Engineer: The target is a Rieske domain-containing protein from Flavobacteriaceae.

Target sequence: MKPYLYLFISLAFMACSKNSVDENCNFIPNIGVNESFNLVFEPFSRLSIGTSIYVPNYGYRGIFITNTGSGYVAFEATDPNHIPSPCSKLTLSGNNAICGCEDANTYNLFTGLPVNNSELRCRLKEYRAEKTGNTLRVYN

Starting binder sequence: DEEFKRELKKNKEFVERALKELEALRDPDLKDFYNFFKDLKQFFDNIFSDPKLYEQLKRYLPDEREREEFIERFRKFERVFQRAMAAQ

Folding the sequences together gives this model.
């Protein structure tokens, strides 16, 4: 009887301690991504050097992909500096991602970093992006 | 680290040179590419003009490997850009 109680208490304690550390940058549900995109076809054929696109329906709220000239970078389209809410979806604006909430948190899609706000704790959630031939694999 | 700041300055200088070359071309089909470099220039101008932004950049990149990878992303891009400009 007592050993089972201690095991349950230990598991609950571990789960609680993770919440306090992850709260500020890990609000976004960790949805699995493992996709292979063909760079020859739309919308990925629009990924010329220095361009960014939005790809819906992957990750939590979609992904942004940027051609950096030397490779690709991929970011989650959810503001990591807000608890997920309807306004916290990021919208593509050129090579920036802009939060729909009142503070309009803005991120550069080459660096994944806030543009002009030193108070923002979190950078964009990044997915791995690897090109092989005409295939771009995006995954976490 | 003063080395990280020196490497960032080299990346800033690349972005500034690339903008000047794109401005000289005056090609309207390259407007999005020009705006991409303009956004990068704004990023660098901000971190070099505001110590709080520079310190926050270091917090986003807490270890030396992440800082080296960040610097190297721009260096790889510079090499691609230079080869494209040299091709006739």
């Amino acid at each position: 009887m007592k050993p089972y109680l201690y095991l349950f208490i230990s598991l609950a304690f571990m789960a609680c301690s993770k919440n306090s550390v992850d709260e500020n940058c890990n609000f976004i549900p960790n949805i699995g991504v493992n996709e292979s995109f063909n760079l020859v076809f739309e919308p990925f054929s629009r990924l010329s050097i220095g361009t960014s696109i939005y790809v819906p329906n992957y990750g939590y709220r979609g992904i942004f992909i940027t051609n950096t000239g030397s490779g690709y970078v991929a970011f989650e389209a959810t503001d990591p500096n807000h608890i997920p809410s309807p306004c916290s979806k990021l919208t593509l604006s050129g090579n920036n991602a802009i939060c729909g909430c009142e503070d309009a948190n803005t991120y550069n899609l080459f660096t994944g970093l806030p543009v002009n706000n030193s108070e923002l704790r979190c950078r964009l959630k990044e997915y791995r992006a690897e090109k092989t031939g005409n295939t771009l694999r995006v995954y976490n | 680290d003063e080395e990280f700041k020196r490497e960032l300055k080299k990346n800033k200088e690349f972005v500034e040179r690339a903008l000047k070359e794109l401005e000289a071309l005056r090609d309207p089909d390259l407007k999005d590419f020009y705006n991409f470099f303009k956004d990068l220039k704004q990023f660098f101008d901000n971190i070099f003009s505001d110590p709080k932004l520079y310190e926050q950049l270091k917090r986003y990149l807490p270890d030396e490997r992440e800082r080296e990878e960040f610097i190297e992303r721009f260096r790889k891009f510079e090499r691609v850009f230079q080869r494209a400009m040299a091709a006739q």

Analyst: Every structure and outcome here comes from a predictive model, with no binding measurements behind it.

Engineer: The first variant is L57K/F74L. In the binder, L57 grazes target L113, and F74 rests on target F110 and T111. Does this tighten or loosen the modelled complex?

Analyst: It loosens it greatly, leaving no reliable pose, so the starting design remains the running best. A charge beside hydrophobic L113 may be costly, as may the lost ring, but their effects can't be separated.

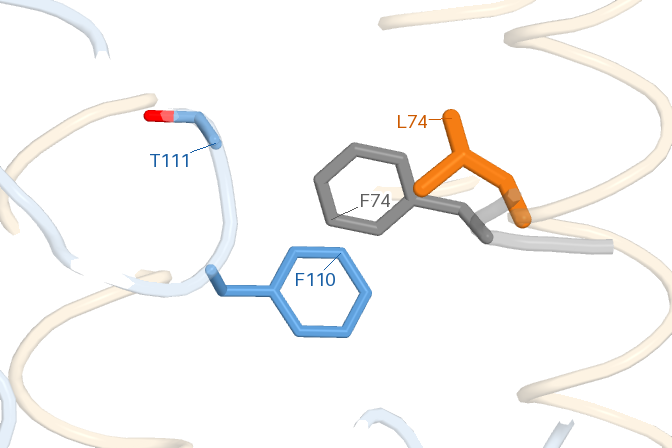
F74L laid onto the starting design's pose beside target F110 and T111, with the old side chain gray, the new one orange and target residues blue. These views use one predicted model apiece and draw its polar contacts as dashes; the discussion ignores those that don't recur across predictions.

Engineer: In F33I/Y60L, binder F33 contacts target I49 and G50. Y60 lies against target L113, P114, L120, C122 and R123, hydrogen-bonding with L120 and R123. Is predicted affinity enhanced?

Analyst: Yes, and this becomes the running best. I33 holds only I49. L60 gives up L120 but keeps the other contacts, while binder Q56 gains target P114 and a bond to the N117 backbone. A smaller residue at 60 may let helix 3 settle better, though neither mutation is isolated.

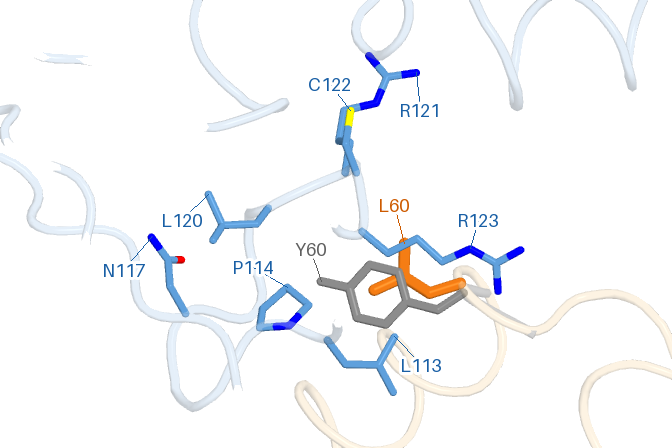
Y60L with target L113, P114, L120, C122 and R123.

Engineer: What about D39S/L40V? Binder D39 brushes target N95, N96 and N108, and L40 sits on target F110. Is the binder expected to be stickier?

Analyst: No, likely unchanged, so neither is kept. S39 skims N95 and N108, and V40 hardly reaches F110. Leucine's contact there seems dispensable.

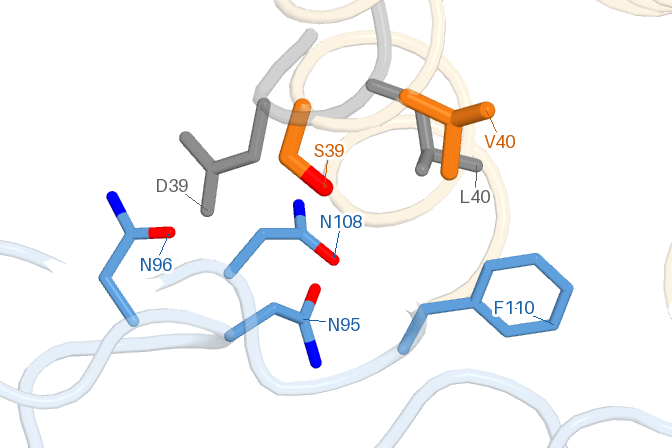
D39S/L40V with target N95, N96, N108 and F110.

Engineer: Binder N46, in helix 2, hydrogen-bonds to the backbone of target V115. Is N46Y likely to strengthen modelled binding?

Analyst: Yes, by a large margin, making it the running best. Y46 lies against target P114, V115 and N116 and bonds to the backbone of N116, N117 and S118. Binder D39 and Q42 also engage target N95 and N96, respectively. The ring probably helps by covering loop surface that asparagine couldn't.

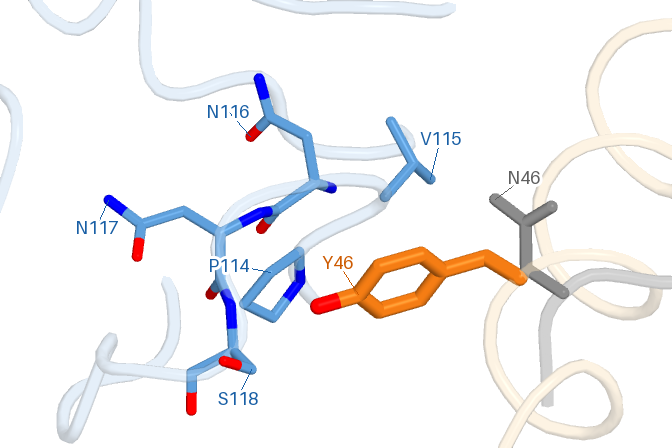
N46Y with target P114 through S118.

Engineer: With L53N/F70L, binder L53 starts against target S118, and F70 against target T111 and L113. Could this boost predicted binding?

Analyst: Yes, it likely does, and both are carried forward. N53 only grazes S118. L70 keeps T111 and leaves L113, which binder L57 and L61 now pack against. Removing the ring may let those leucines close in.

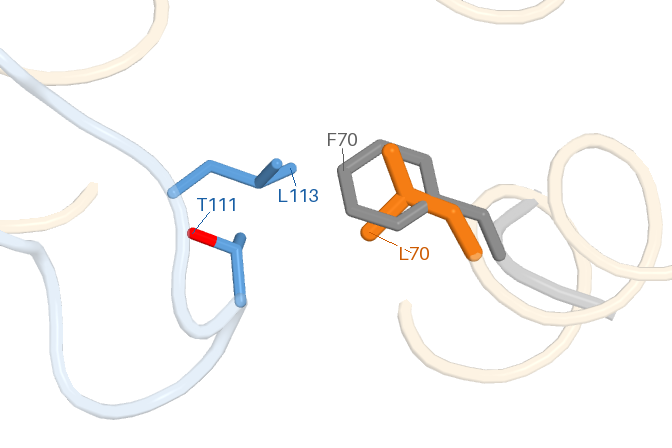
F70L with target T111 and L113.

Engineer: I33F/P62A restores a phenylalanine where binder I33 touches target I49, and replaces a loop proline with no lasting target contact. Would it disrupt predicted binding?

Analyst: No, binding looks undisturbed, and the running best stands. F33 still meets I49, and A62 stays clear. Binder L60 loses its bond to target R123, and binder R73 its salt bridge to target E126, without evident cost. The result hints that Y60L mattered more than F33I.

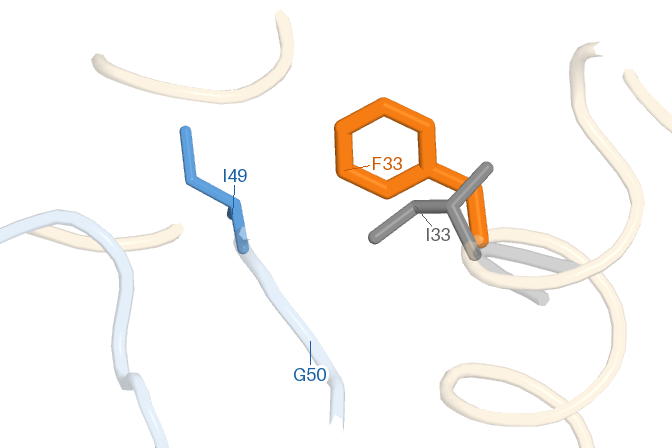
I33F with target I49 and G50.

Engineer: Binder R59 just brushes target S118. Does R59M tighten or loosen the computed complex?

Analyst: Neither, so it isn't adopted. Methionine packs against target R121, but that contact may be too peripheral to matter.

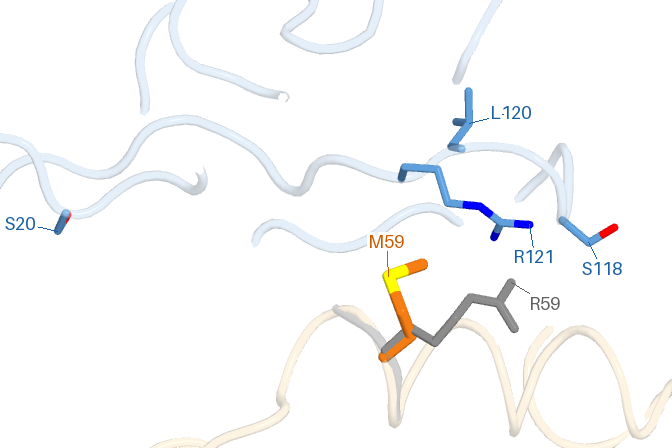
R59M with target S118, L120 and R121.

Engineer: L40S puts a small polar residue where the binder's leucine meets target F110. Does it show enhanced predicted affinity?

Analyst: No, comparable, and arginine 59 and leucine 40 both stay in the running best. S40 leaves F110 and skims target N108. Binder F74 and F77 also cover F110 in the running best, which may explain why this position tolerates shrinking.

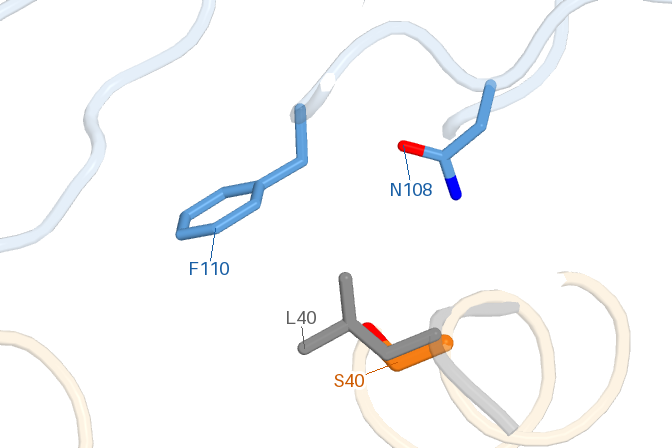
L40S with target N108 and F110.

Engineer: Take Q56I/L57M. Binder Q56 touches target S118 and bonds to the backbone of N117 and L120, while L57 rests on target L113. Is the modelled binder stickier?

Analyst: No, likely unchanged, so both are set aside. I56 keeps S118 but can't make those side-chain hydrogen bonds, and M57 only grazes L113. The bonds appear optional, and methionine may pass at 57 because it remains nonpolar.

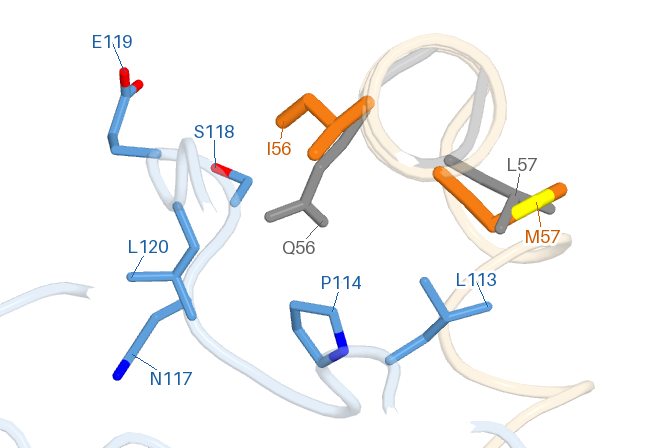
Q56I/L57M with target L113, N117, S118 and L120.

Engineer: In Q42V/R59N, binder Q42 starts with a hydrogen bond to target N96, and R59 with a glancing touch on target S118. Is stronger binding predicted?

Analyst: No, it's probably neutral, and nothing is carried over. V42 skims target V115, and N59 has no persistent contact. The lost bond may be worth little because water can satisfy the same polar groups.

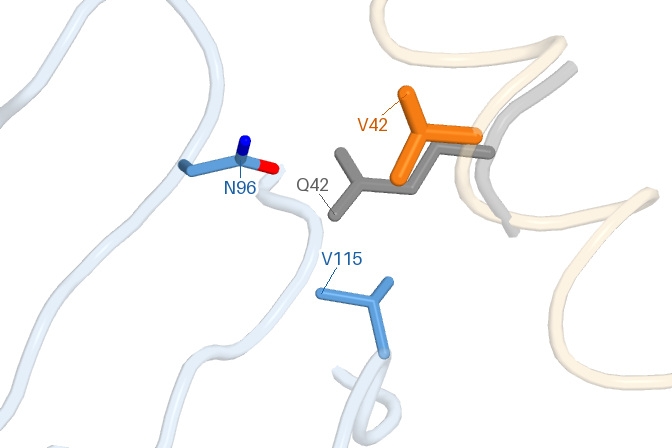
Q42V with target N96 and V115.

Engineer: R59Y places a ring at that same binder position by target S118. Could it boost modelled binding?

Analyst: No, binding likely stays level, so R59 remains. Tyrosine reaches target R121 as methionine did, again suggesting that this contact adds little.

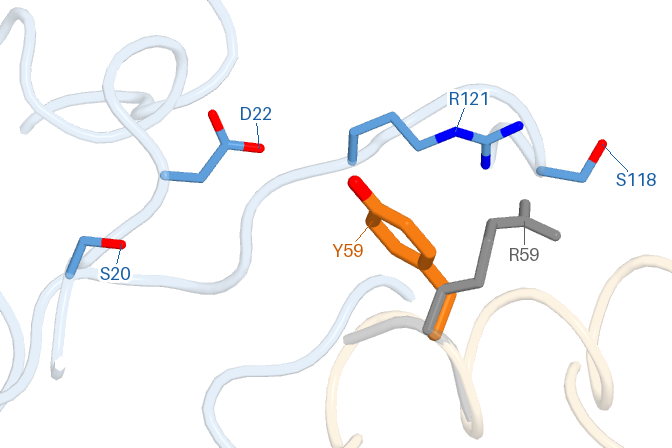
R59Y with target S118 and R121.

Engineer: F43Y/Y46F adds one hydroxyl and removes another. Binder F43 contacts target N108, T111, L113 and V115, while Y46 covers target P114 to N116 and bonds to the loop's backbone. Would predicted binding be disrupted?

Analyst: No, it looks undisturbed, and the running best holds. Both rings keep their packing partners, although F46 makes none of tyrosine's hydrogen bonds. That suggests the benefit at 46 comes mainly from the ring.

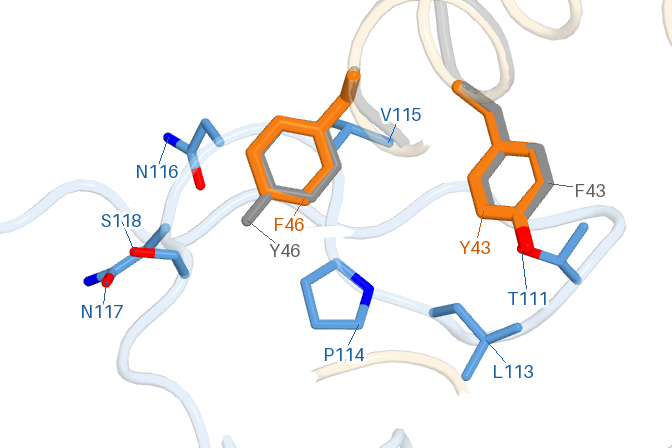
F43Y/Y46F with target T111 and L113 through S118.

Engineer: For L61F/V80I, binder L61 lies against target L113 and R123, and V80 against target G69 and S70. Does the modelled complex tighten or loosen?

Analyst: It loosens, so the variant is dropped. F61 keeps both partners, I80 keeps only G69, and binder Y46 loses its bond to target N116. Extra bulk at either site could disturb the fit, but the contacts don't settle the cause.

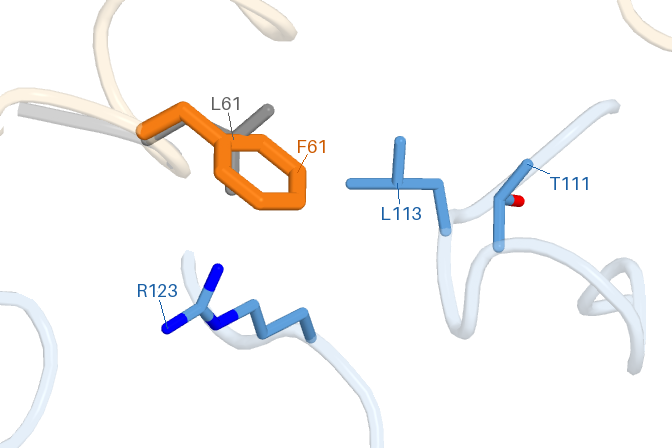
L61F with target T111, L113 and R123.

Engineer: In E66K/F74Q, binder E66 starts in a salt bridge with target R123, and F74 on target F110 and T111. Is predicted affinity enhanced over the running best?

Analyst: No, comparable, and neither is retained. K66 puts a positive charge near R123, and Q74 keeps only F110, yet the model tolerates both. Since the ring at 74 is replaceable here, L57K looks the likelier cause of the first variant's collapse, though the surrounding design differs.

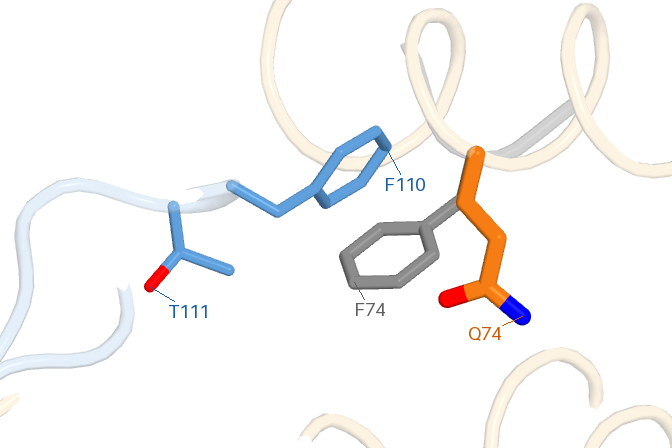
F74Q with target F110 and T111.

Engineer: N53L returns leucine to the binder position where asparagine grazes target S118. Is the binder expected to be stickier?

Analyst: No, likely unchanged, so N53 stays. Leucine packs against S118 again to no visible benefit. Because this undoes half of L53N/F70L without loss, that gain appears to belong to F70L.

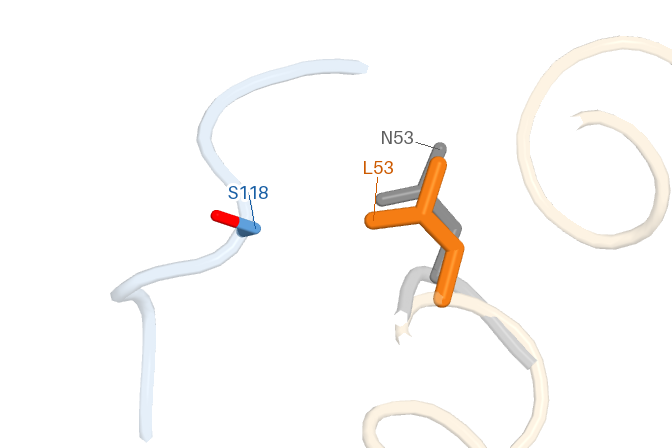
N53L with target S118.

Engineer: Consider F36Q/Q56N. Binder F36 contacts target G50, N95 and F110, and Q56 touches target S118 while bonding to the N117 and L120 backbone. Is modelled binding likely to strengthen?

Analyst: No, it's probably neutral, leaving the running best in place. Q36 loses F110 but hydrogen-bonds with G50 and N95, and N56 bonds to the backbone of S118 and L120. The new polar contacts may offset the lost packing. Binder R73 also loses its salt bridge to target E126.

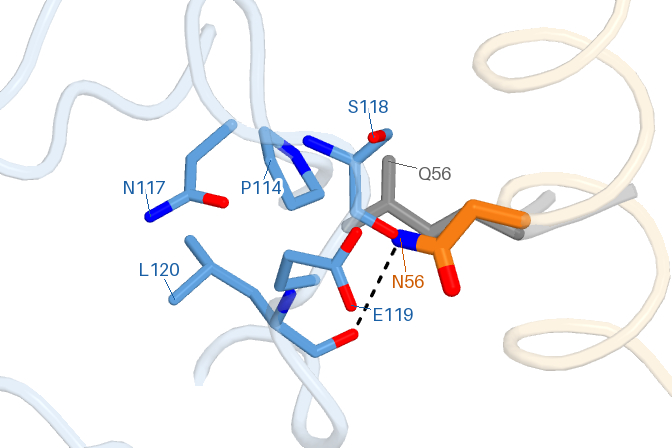
Q56N with target N117, S118 and L120.

Engineer: Binder R73 lies against the target's own V73 and F110, bonds to the F110 backbone and pairs with target E126. Could R73V boost predicted binding?

Analyst: No, it likely reduces binding, so arginine is kept. Valine retains only the F110 packing. Binder L61 also comes off target L113, and L60 loses its bond to target R123. Other variants lost the salt bridge without penalty, so arginine's reach and backbone bond probably matter more than that charge pair.

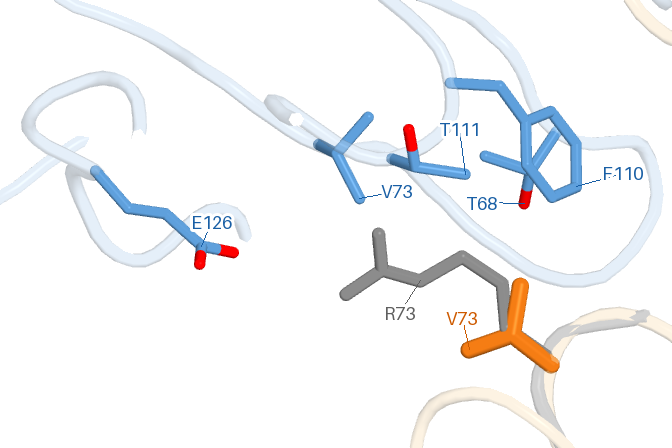
R73V with target V73, F110 and E126.

Engineer: With Y46H/R59D, binder Y46 starts on target P114 to N116, bonded to the loop's backbone, and R59 barely meets target S118. Would this disrupt computed binding?

Analyst: No, it looks undisturbed, and the running best is unaltered. H46 packs against V115 and N116 and bonds to the V115 backbone, while D59 makes no lasting contact. All three rings tried at 46 share the V115 and N116 packing, which may be what counts.

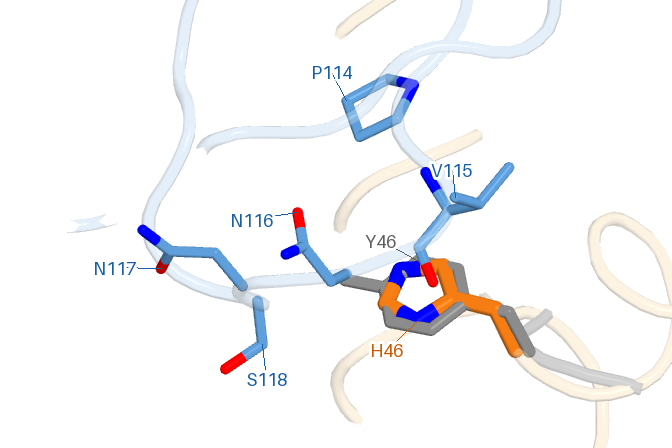
Y46H with target P114 through S118.

Engineer: In I47V/D63T, neither original binder residue has a persistent target contact. Does the modelled complex tighten or loosen?

Analyst: Neither, so these aren't kept. V47 and T63 also stay clear of the target, which probably explains it. Binder L60 loses its bond to target R123, and K76 its contact with target S70, at no apparent cost.

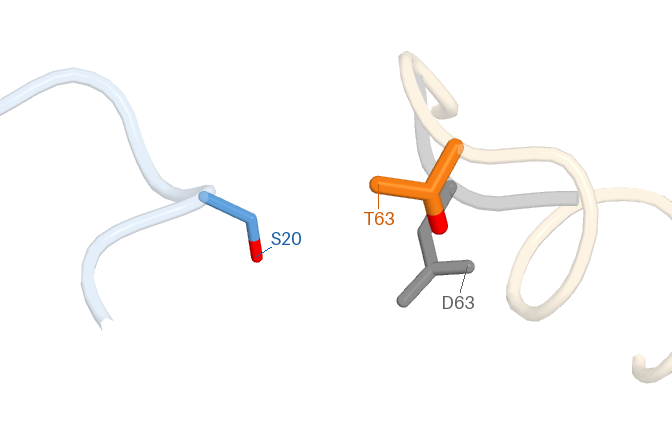
D63T with target S20.

Engineer: Which design is best overall?

Analyst: The one carrying F33I/N46Y/L53N/Y60L/F70L. It is predicted to bind far better than the start, with a confidently modelled interface.

Final binder sequence: DEEFKRELKKNKEFVERALKELEALRDPDLKDIYNFFKDLKQFFDYIFSDPKNYEQLKRLLPDEREREELIERFRKFERVFQRAMAAQ

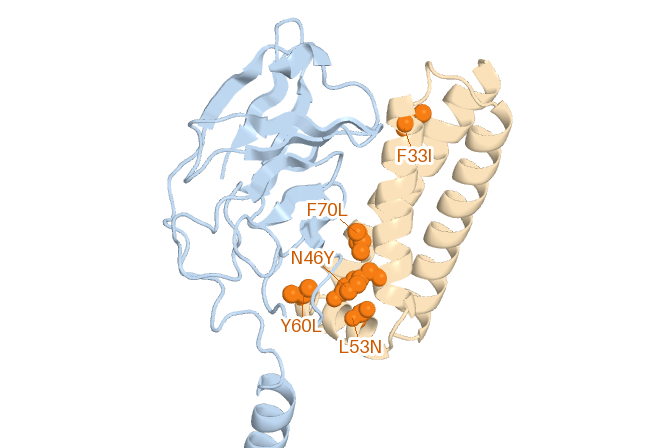
The whole final complex, with the target pale blue, the binder pale orange and side chains that differ from the start as orange spheres.

Engineer: What does this target want from a binder?

Analyst: The predictions favor close coverage of the target's stretch from F110 to R123. The largest gain comes from a ring at binder position 46, against target V115 and N116. Tyrosine supplies it, and phenylalanine or histidine does about as well in the paired variants.

Around target T111 and L113, they favor an aromatic residue at binder 43 and moderately sized hydrophobic residues at 57, 60, 61 and 70. Leucine appears preferable to phenylalanine at 70, and possibly to tyrosine at 60. Binder 73 is best left as arginine, reaching the backbone of target F110. Binder F77 and V80 extend the interface toward target I49 and G69, though neither was changed alone.

They argue against shortening binder 73 to valine. Lysine at 57 and extra bulk at 61 or 80 are also suspect, but appear only in pairs. Binder positions 33, 36, 39, 40, 42, 53, 56, 59 and 66 tolerate the substitutions tried on the improved designs, and gaining or losing a peripheral contact there leaves predicted binding much the same.